Student: The target is 2-oxoglutarate ferredoxin oxidoreductase subunit gamma, from Eubacteriales.

Target sequence: MLKEFRLSGTGGQGIILAAILLAEGATRQGLNVVQTQSYGPEARGGASKAEVKISDEPIDYPKVEMPELLLALSQEAYDKYHNSVQERGIIIVDEDLVPHTVNTNCQLFKIPFTRLAKENIGKEIVTNIVALGAIAALTKELDSTSILEALQQRIPSHLLDINLDAYNLGYKQGVQAYAQSQTFTRLEQNSQ

Starting nanobody, numbered sequentially along the chain: EVQLVESGGGLVQAGGSLRLSCAASGRISGILIMGWFRQAPGKERTFVARIILLFDEPYYADSVKGRFTISRDNAKNTVYLQMNSLKPEDTAIYYCAALPKAFYDGSSVYWGQGTQVTVSS

Co-folded model of the target and the binder:
């Protein structure tokens, strides 16, 4: 098994923390993990990325070229990276910050991460953790218990409750998006 | 693999009540959502109710809202459907369903064998 993730947006610090937590969660599950990042171009506002590979075998090539999952928290990140996602892969976007998407063979999930962080949690700064929860819900190889343990170790204790709430909200939103996009939603639409 | 076993079906008069149970076994740790579907004679299988397991959050088809309640027993990996104010149009085979995490790679919904509910007028 090999899974490749690309998290992207503006404000790479938040993206990098989400990728570190994803990687540490996978490590706690006993998986082999490589986590890398790059900063945007010298021009401010450029798309930044952080990447994670997970495998049950040794990883000898650290670069992510065609991820199975892309998180895009800005229109620029979506525009730059959506074409590199594997066929039948997953693209998760911030519904409000990525208003323009194209039809592809990828599964597209639109979740208002920034709005949820601001309105339901009260702190926009945890948008990345809301997104991390959704990634966990949509990825079978990731165990929520392991990611939650990584949160508890890495996040300062006075900030832990808000980050746990953000993660759990994101996880719920991911499950709901899945339910709406797949079997349950199609079967519901056929009920008369 | 996940196995789902329904129970609690039967014959009941209109206005009556039944409680269905669905016991899940096997590799259940990857199941996100459980729910109930029904199939009337000669018709397609249709959605009744589902519950998001982690949050105990229910959702219902409009045709059963206010009459049916989905719930779970965390200790027993069992989901229930309490059916009140039953009508003859509720007559169907009721199927338990479980939805796994890995849906985007072509994974299928797990189905039980079904339990018959018959509501007499």

Tutor: All structures and effects on binding here are computed estimates, not measurements.

Student: With Phe55→Asp + Asp105→Tyr in the nanobody, is predicted binding tightened or loosened?

Tutor: Loosened, by the look of it. Phe55 in CDR2 lies against target Asn168, Tyr171 and Lys172, while Asp105 in CDR3 forms a salt bridge with target Lys140. The variant has no reliable placement, so the loss could come from the missing ring, the missing charge or both.

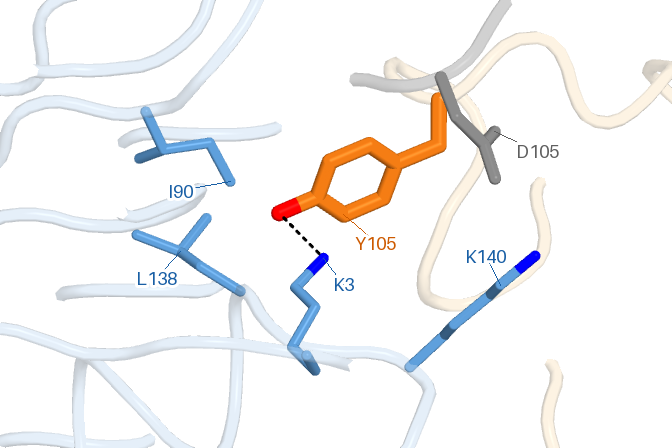
Asp105→Tyr near target Lys3, Ile90, Leu138 and Lys140, with the old side chain gray, the new one orange and target residues blue. These views use one predicted model apiece and draw its polar contacts as dashes; the discussion ignores those that don't recur across predictions.

Student: Is the Leu54→Ile variant a stronger binder?

Tutor: No, it is predicted to bind about as well. Both of these similar greasy side chains rest on target Tyr171 from CDR2. The parent sequence remains the starting one.

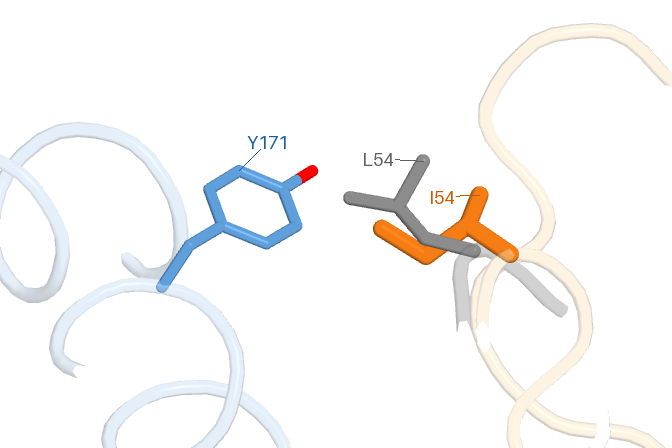
Leu54→Ile beside target Tyr171.

Student: Say what Ile33→Leu + Leu54→Arg does to the interaction.

Tutor: It tightens the modelled interaction, and both edits enter the parent sequence. Arg54 keeps the contact with target Tyr171 and adds a hydrogen bond to Asn168, which leucine cannot make. In CDR1, Leu33 gives up target Val175 and Ala179 but keeps Phe184, which framework Phe47 now touches too. Either edit could supply the gain.

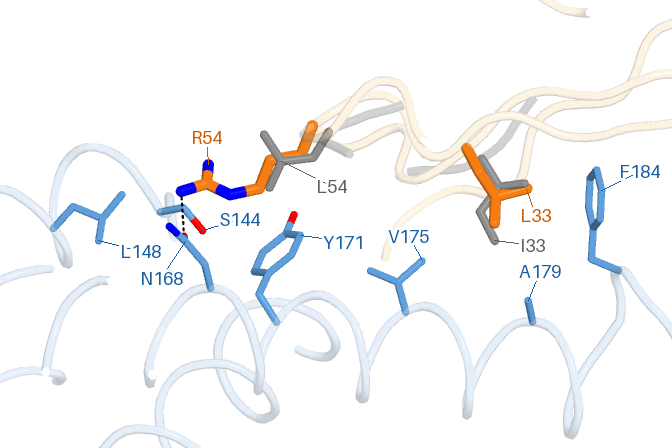
Leu54→Arg and Ile33→Leu with target Asn168, Tyr171, Val175, Ala179 and Phe184.

Student: Does Gly35→Leu leave the target bound more firmly than the parent sequence does?

Tutor: No, far less firmly in the prediction. Gly35 in CDR1 only grazes target Phe184. Leucine reaches that ring, but nanobody Leu33, Phe47 and Ala97 all lose it. The added side chain probably takes up room the ring needs.

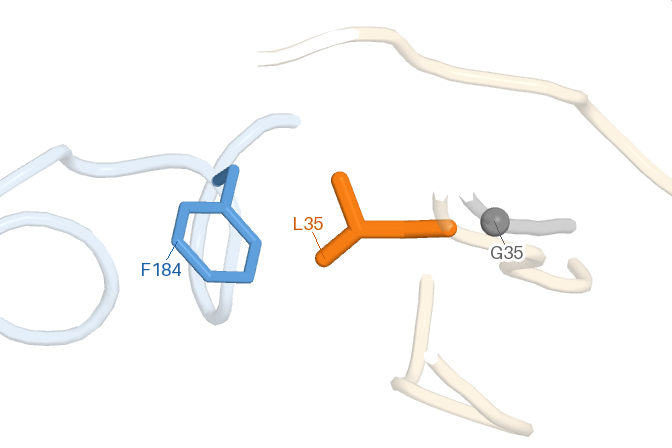
Gly35→Leu beside target Phe184.

Student: Is Leu33→Arg + Pro100→Ser favourable for binding?

Tutor: No, it is predicted to be very unfavourable. In the parent sequence, Leu33 touches target Phe184 and Pro100 in CDR3 brushes Tyr178; the variant finds no convincing pose. A charge in the greasy surroundings of Phe184 is a plausible cause, though this step cannot separate the edits.

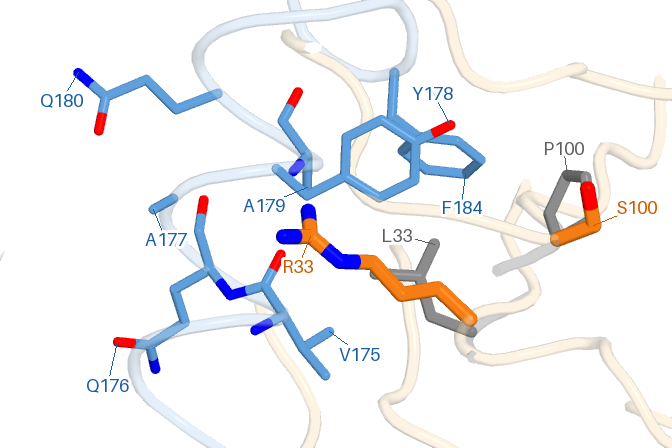
Leu33→Arg and Pro100→Ser, laid onto the earlier design's pose, near target Val175, Tyr178, Ala179 and Phe184.

Student: With Arg54→Trp + Tyr104→Lys, is binding tightened or loosened?

Tutor: Seemingly neither, in the model. Trp54 trades the hydrogen bond to target Asn168 for contact with Ser144 and Leu148, keeping Tyr171. In CDR3, Lys104 touches target Arg88, whereas the tyrosine meets Lys3 and Glu68. Nanobody Phe47 and Phe103 also lose contacts, so gains and losses may cancel.

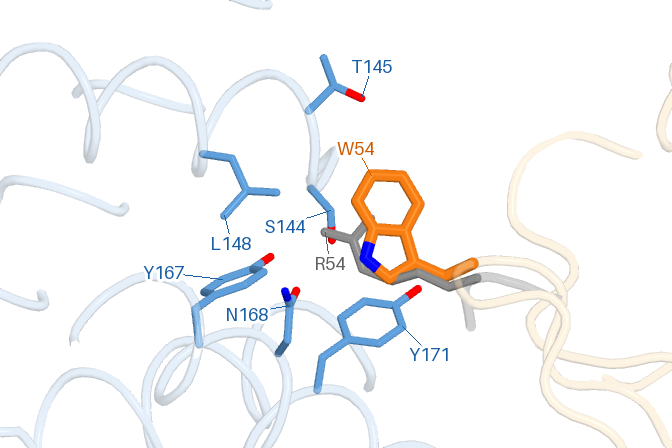
Arg54→Trp among target Ser144, Leu148, Asn168 and Tyr171.

Student: Is the Leu99→Gly + Phe103→His variant a stronger binder?

Tutor: No, it is predicted to be much weaker. Leu99 in CDR3 nestles against target Tyr178, Ala179 and Phe184, while glycine scarcely reaches even Phe184. His103 keeps only target Glu68 from a patch that includes Lys3, Leu69, Ile90 and Thr139. Both edits shed packing, and small gains elsewhere apparently cannot compensate.

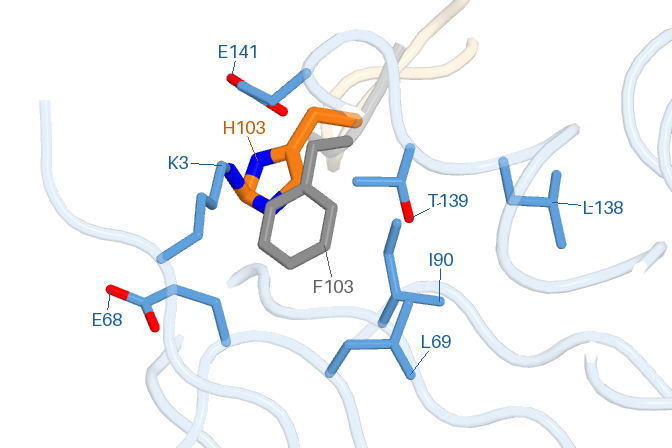
Phe103→His near target Lys3, Glu68, Leu69, Ile90 and Thr139.

Student: Say what Phe103→Asp does to the interaction.

Tutor: It tightens the predicted interaction and joins the parent sequence. Aspartate leaves the phenylalanine's patch and forms a salt bridge with target Lys140. Neighbouring Tyr104 gains contact with target Gln86 and a hydrogen bond to the Glu87 backbone. This edit comes alone, so it earns the credit: pairing with the lysine seems worth more than the ring's broad contact.

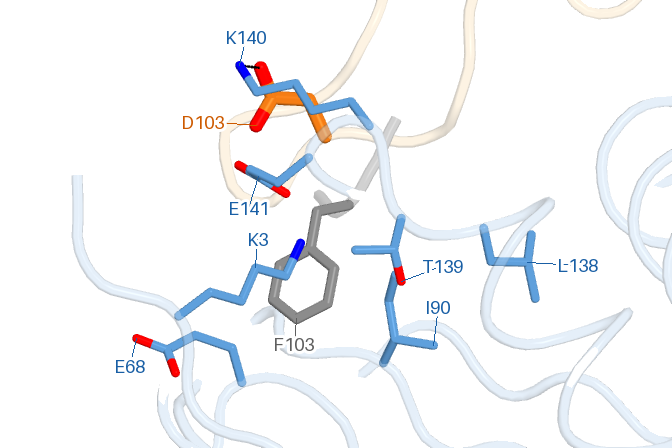
Phe103→Asp with target Lys3, Glu68, Ile90, Thr139 and Lys140.

Student: Does Glu57→Asp + Ala102→Ile leave the target bound more firmly?

Tutor: Yes, more firmly by prediction, and both edits are kept. Asp57 in CDR2 preserves the salt bridge with target Lys172. Ala102 in CDR3 touches only target Tyr178, whereas isoleucine also reaches Ile90, Phe109 and Leu138. Filling that hydrophobic patch is the likelier explanation, although it is not tested alone. The gain comes despite Arg54 losing its hydrogen bond.

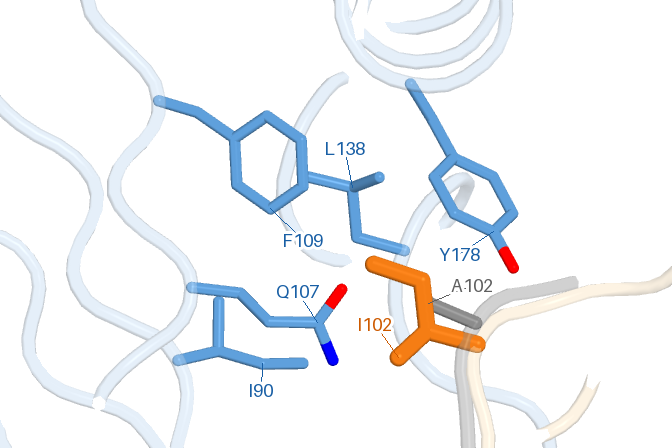
Ala102→Ile among target Ile90, Gln107, Phe109, Leu138 and Tyr178.

Student: Is Pro100→Phe + Asp105→Asn favourable?

Tutor: It is neutral in the prediction, so neither edit stays. Phe100 turns a faint contact with target Tyr178 into a backbone hydrogen bond, and nanobody Ser108 bonds to that tyrosine too. Asp105 now only skims target Arg88, so asparagine, with no lasting contact, probably gives up little.

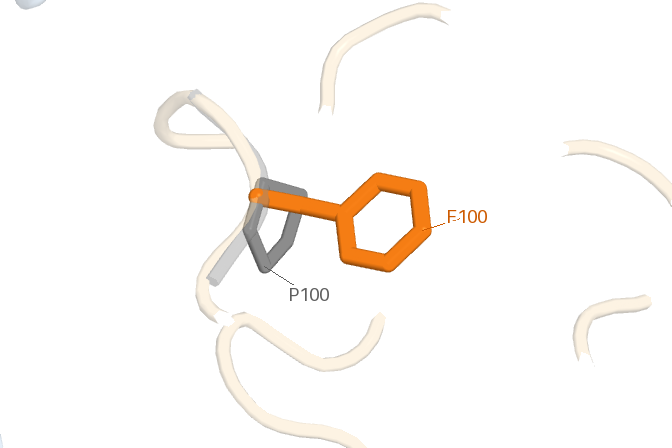
Pro100→Phe, with no target residue close enough to be drawn.

Student: With Gly35→Pro + Ala97→Tyr, is binding tightened or loosened?

Tutor: Neither, as modelled. Pro35 comes into contact with target Phe184, and Tyr97 in CDR3 touches it as the alanine does. The pose shifts: nanobody Leu33 and Leu99 lose Phe184, Tyr59 loses target Leu187, and Val109 gains target Gln182. Unlike leucine at 35, this pair seems to be accommodated by rearrangement.

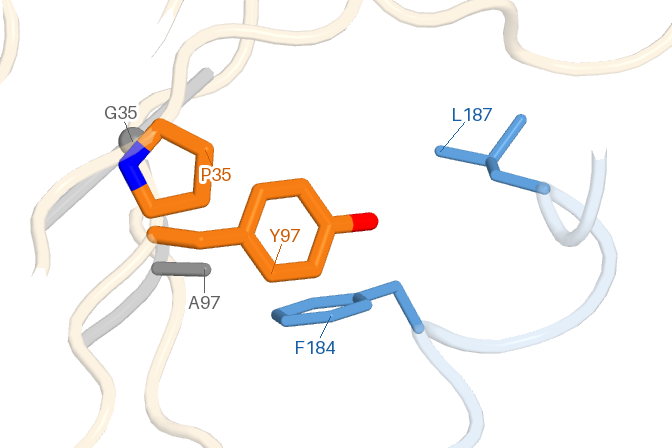
Ala97→Tyr and Gly35→Pro near target Phe184 and Leu187.

Student: Is the Arg54→Leu + Asp103→Ile variant a stronger binder?

Tutor: No, it is a weaker one by prediction. Leu54 still rests on target Tyr171, but Ile103 cannot pair with Lys140 and finds no stable contact. Nanobody Asp57 also loses its bridge to target Lys172. Losing the acid at 103 is a likely contributor, given its earlier benefit.

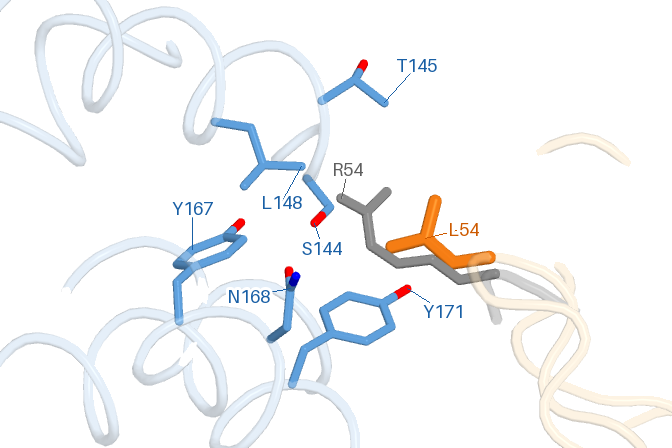
Arg54→Leu near target Leu148, Asn168 and Tyr171.

Student: Say what Pro100→Ser + Tyr104→Pro does to the interaction.

Tutor: It tightens the computed interaction, and both edits are carried forward. Ser100 makes a backbone hydrogen bond to target Tyr178, which the proline only brushes, and Pro104 keeps the tyrosine's backbone bond to target Arg88. Nanobody Ser108 engages Tyr178, and Arg54 regains target Asn168. Phe100 gives similar bonds to Tyr178 without a gain, so those alone hardly explain it; perhaps Pro104 steadies the loop. The result also points to Arg33 as the trouble when it accompanies Ser100.

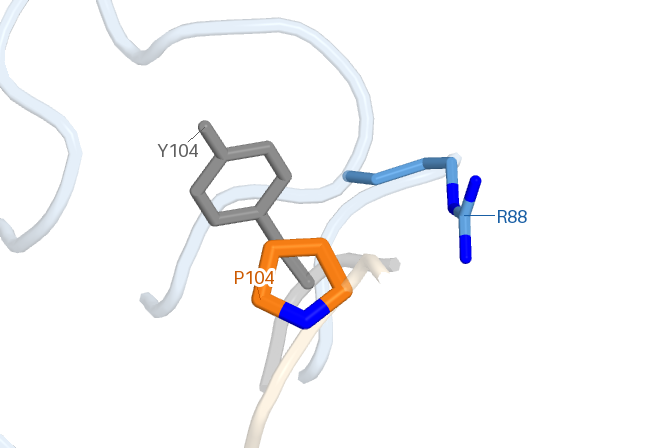
Tyr104→Pro beside target Arg88.

Student: Does Met34→Val + Ser100→Arg leave the target bound more firmly?

Tutor: No, about as firmly in the model. Met34 in CDR1 hardly reaches target Phe184, and valine has no consistent contact. Arg100 keeps the bond to target Tyr178, which uses the backbone and so needs no particular side chain.

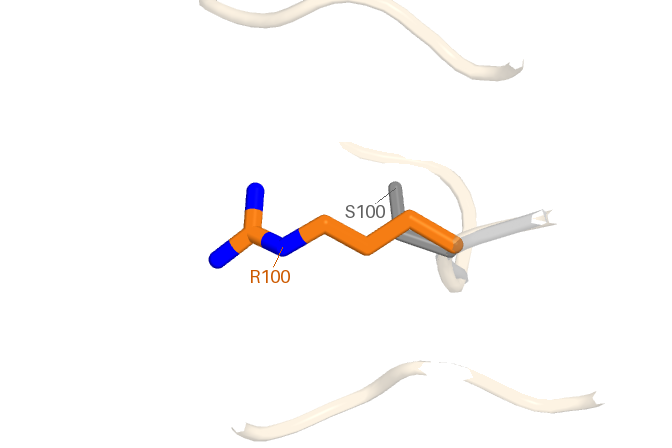
Ser100→Arg, with no target residue near enough to be drawn.

Student: Is Phe55→Tyr favourable?

Tutor: It is predicted to be neutral. The ring still lies against target Asn168, Tyr171 and Lys172, and tyrosine adds a hydrogen bond to Asn168. However, nanobody Arg54 loses its own bond there, Asp57 loses its salt bridge and Leu32 leaves target Tyr171, which may offset the addition.

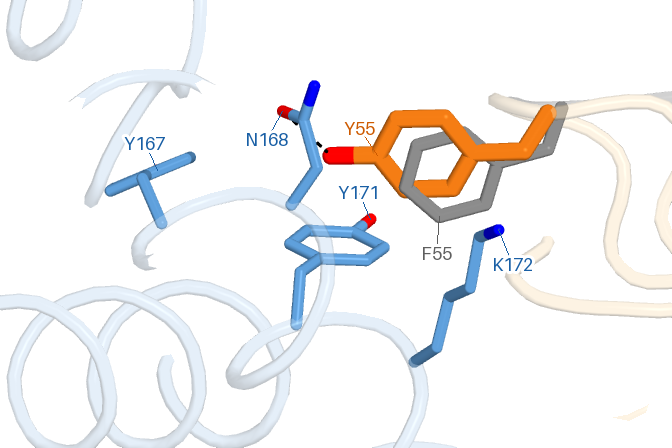
Phe55→Tyr with target Tyr167, Asn168, Tyr171 and Lys172.

Student: With Leu99→Gly + Asp103→Tyr, is binding tightened or loosened?

Tutor: Greatly loosened, going by the prediction. The edits remove the leucine that contacts target Tyr178, Ala179, Gln182 and Phe184, along with the acid paired with Lys140, and no dependable pose emerges. Both variants with Gly99 suffer large losses, which suggests the leucine matters, though each also changes position 103.

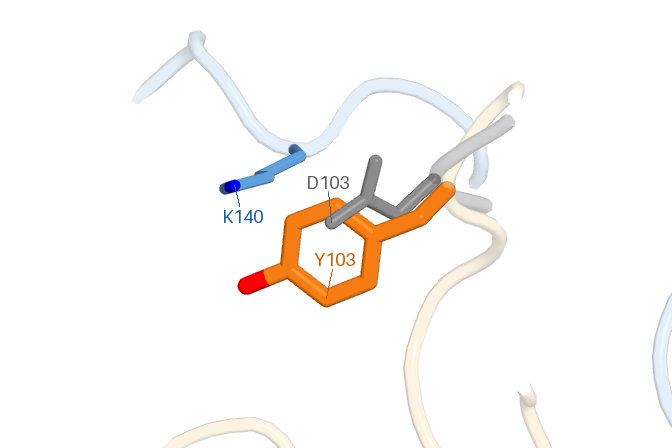
Asp103→Tyr near target Lys140.

Student: Is the Asp57→Trp + Ser100→Tyr variant a stronger binder?

Tutor: No, it is expected to be weaker. Trp57 leans on target Lys172 but cannot form the salt bridge, and nanobody Leu32 loses target Tyr171. Tyr100 retains the backbone bond to target Tyr178. Since position 100 tolerates other large residues, the tryptophan is the likelier cause.

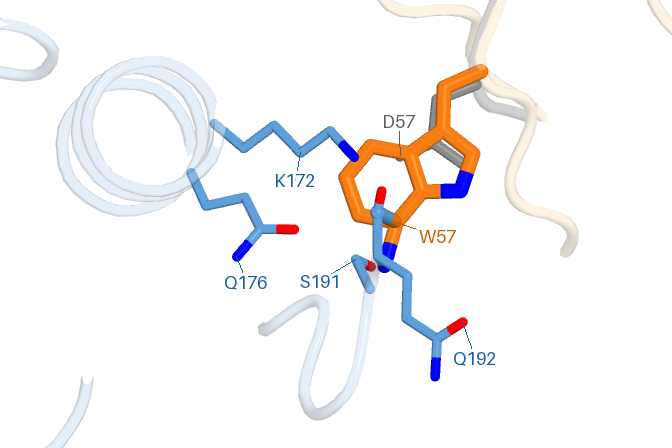
Asp57→Trp near target Lys172, Gln176, Ser191 and Gln192.

Student: Say what Ile52→Met + Tyr59→Arg does to the interaction.

Tutor: Nothing notable; the predicted interaction holds. In CDR2, Met52 extends the contact with target Val175 to Lys172 and Gln176, while Arg59 gives up Leu187 and just grazes Gln176. Nanobody Asp57 swaps its salt bridge for a hydrogen bond to Gln176, and Pro104 loses its bond to target Arg88. These exchanges appear to balance.

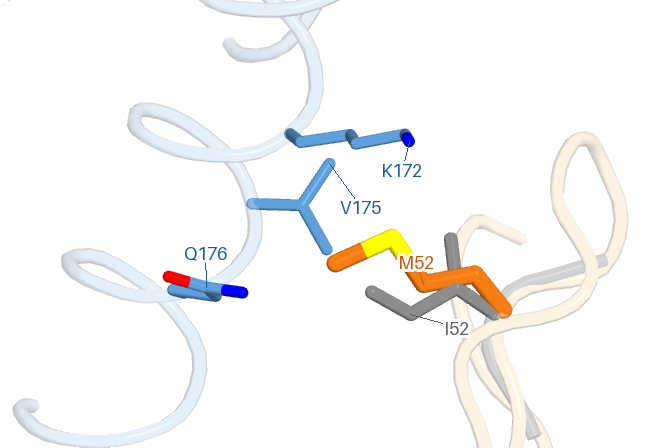
Ile52→Met with target Lys172, Val175 and Gln176.

Student: Which design is best overall?

Tutor: The parent sequence carrying Ile33→Leu + Leu54→Arg + Glu57→Asp + Pro100→Ser + Ala102→Ile + Phe103→Asp + Tyr104→Pro. It has a confident modelled interface and is predicted to bind far better than the start.

Final sequence: EVQLVESGGGLVQAGGSLRLSCAASGRISGILLMGWFRQAPGKERTFVARIILRFDDPYYADSVKGRFTISRDNAKNTVYLQMNSLKPEDTAIYYCAALSKIDPDGSSVYWGQGTQVTVSS

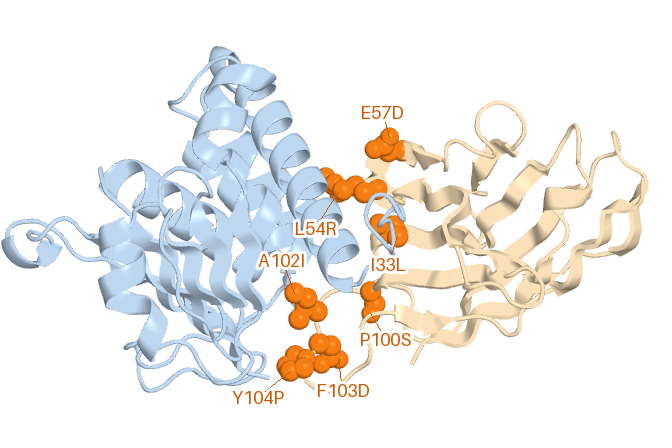
The whole final complex, with the target pale blue, the nanobody pale orange and side chains that differ from the start as orange spheres.

Student: What does this target want from a binder?

Tutor: The predictions favour hydrophobic contact flanked by acids that meet the target's lysines. Target Phe184 is surrounded by nanobody Leu33, Phe37, Ala97, Leu99 and Val109, with Gly35 leaving room. An aliphatic side chain like isoleucine at 102 suits the patch formed by target Ile90, Phe109, Leu138 and Tyr178. Along the target helix, they favour an aromatic ring at 55, while 54 accepts varied side chains against Tyr171.

Asp103, facing target Lys140, is the best-supported single improvement. An acid at 57 suits target Lys172, although that bridge can lapse without a predicted cost. Ser100 and Pro104 bond through their backbones, and Lys101 bonds to the target's backbone at Ala136, Thr139 and Leu142.

The predictions argue against leucine at 35 and, less certainly because the edits come in pairs, against arginine at 33, aspartate at 55, tryptophan at 57, glycine at 99 and giving up the acid at 103.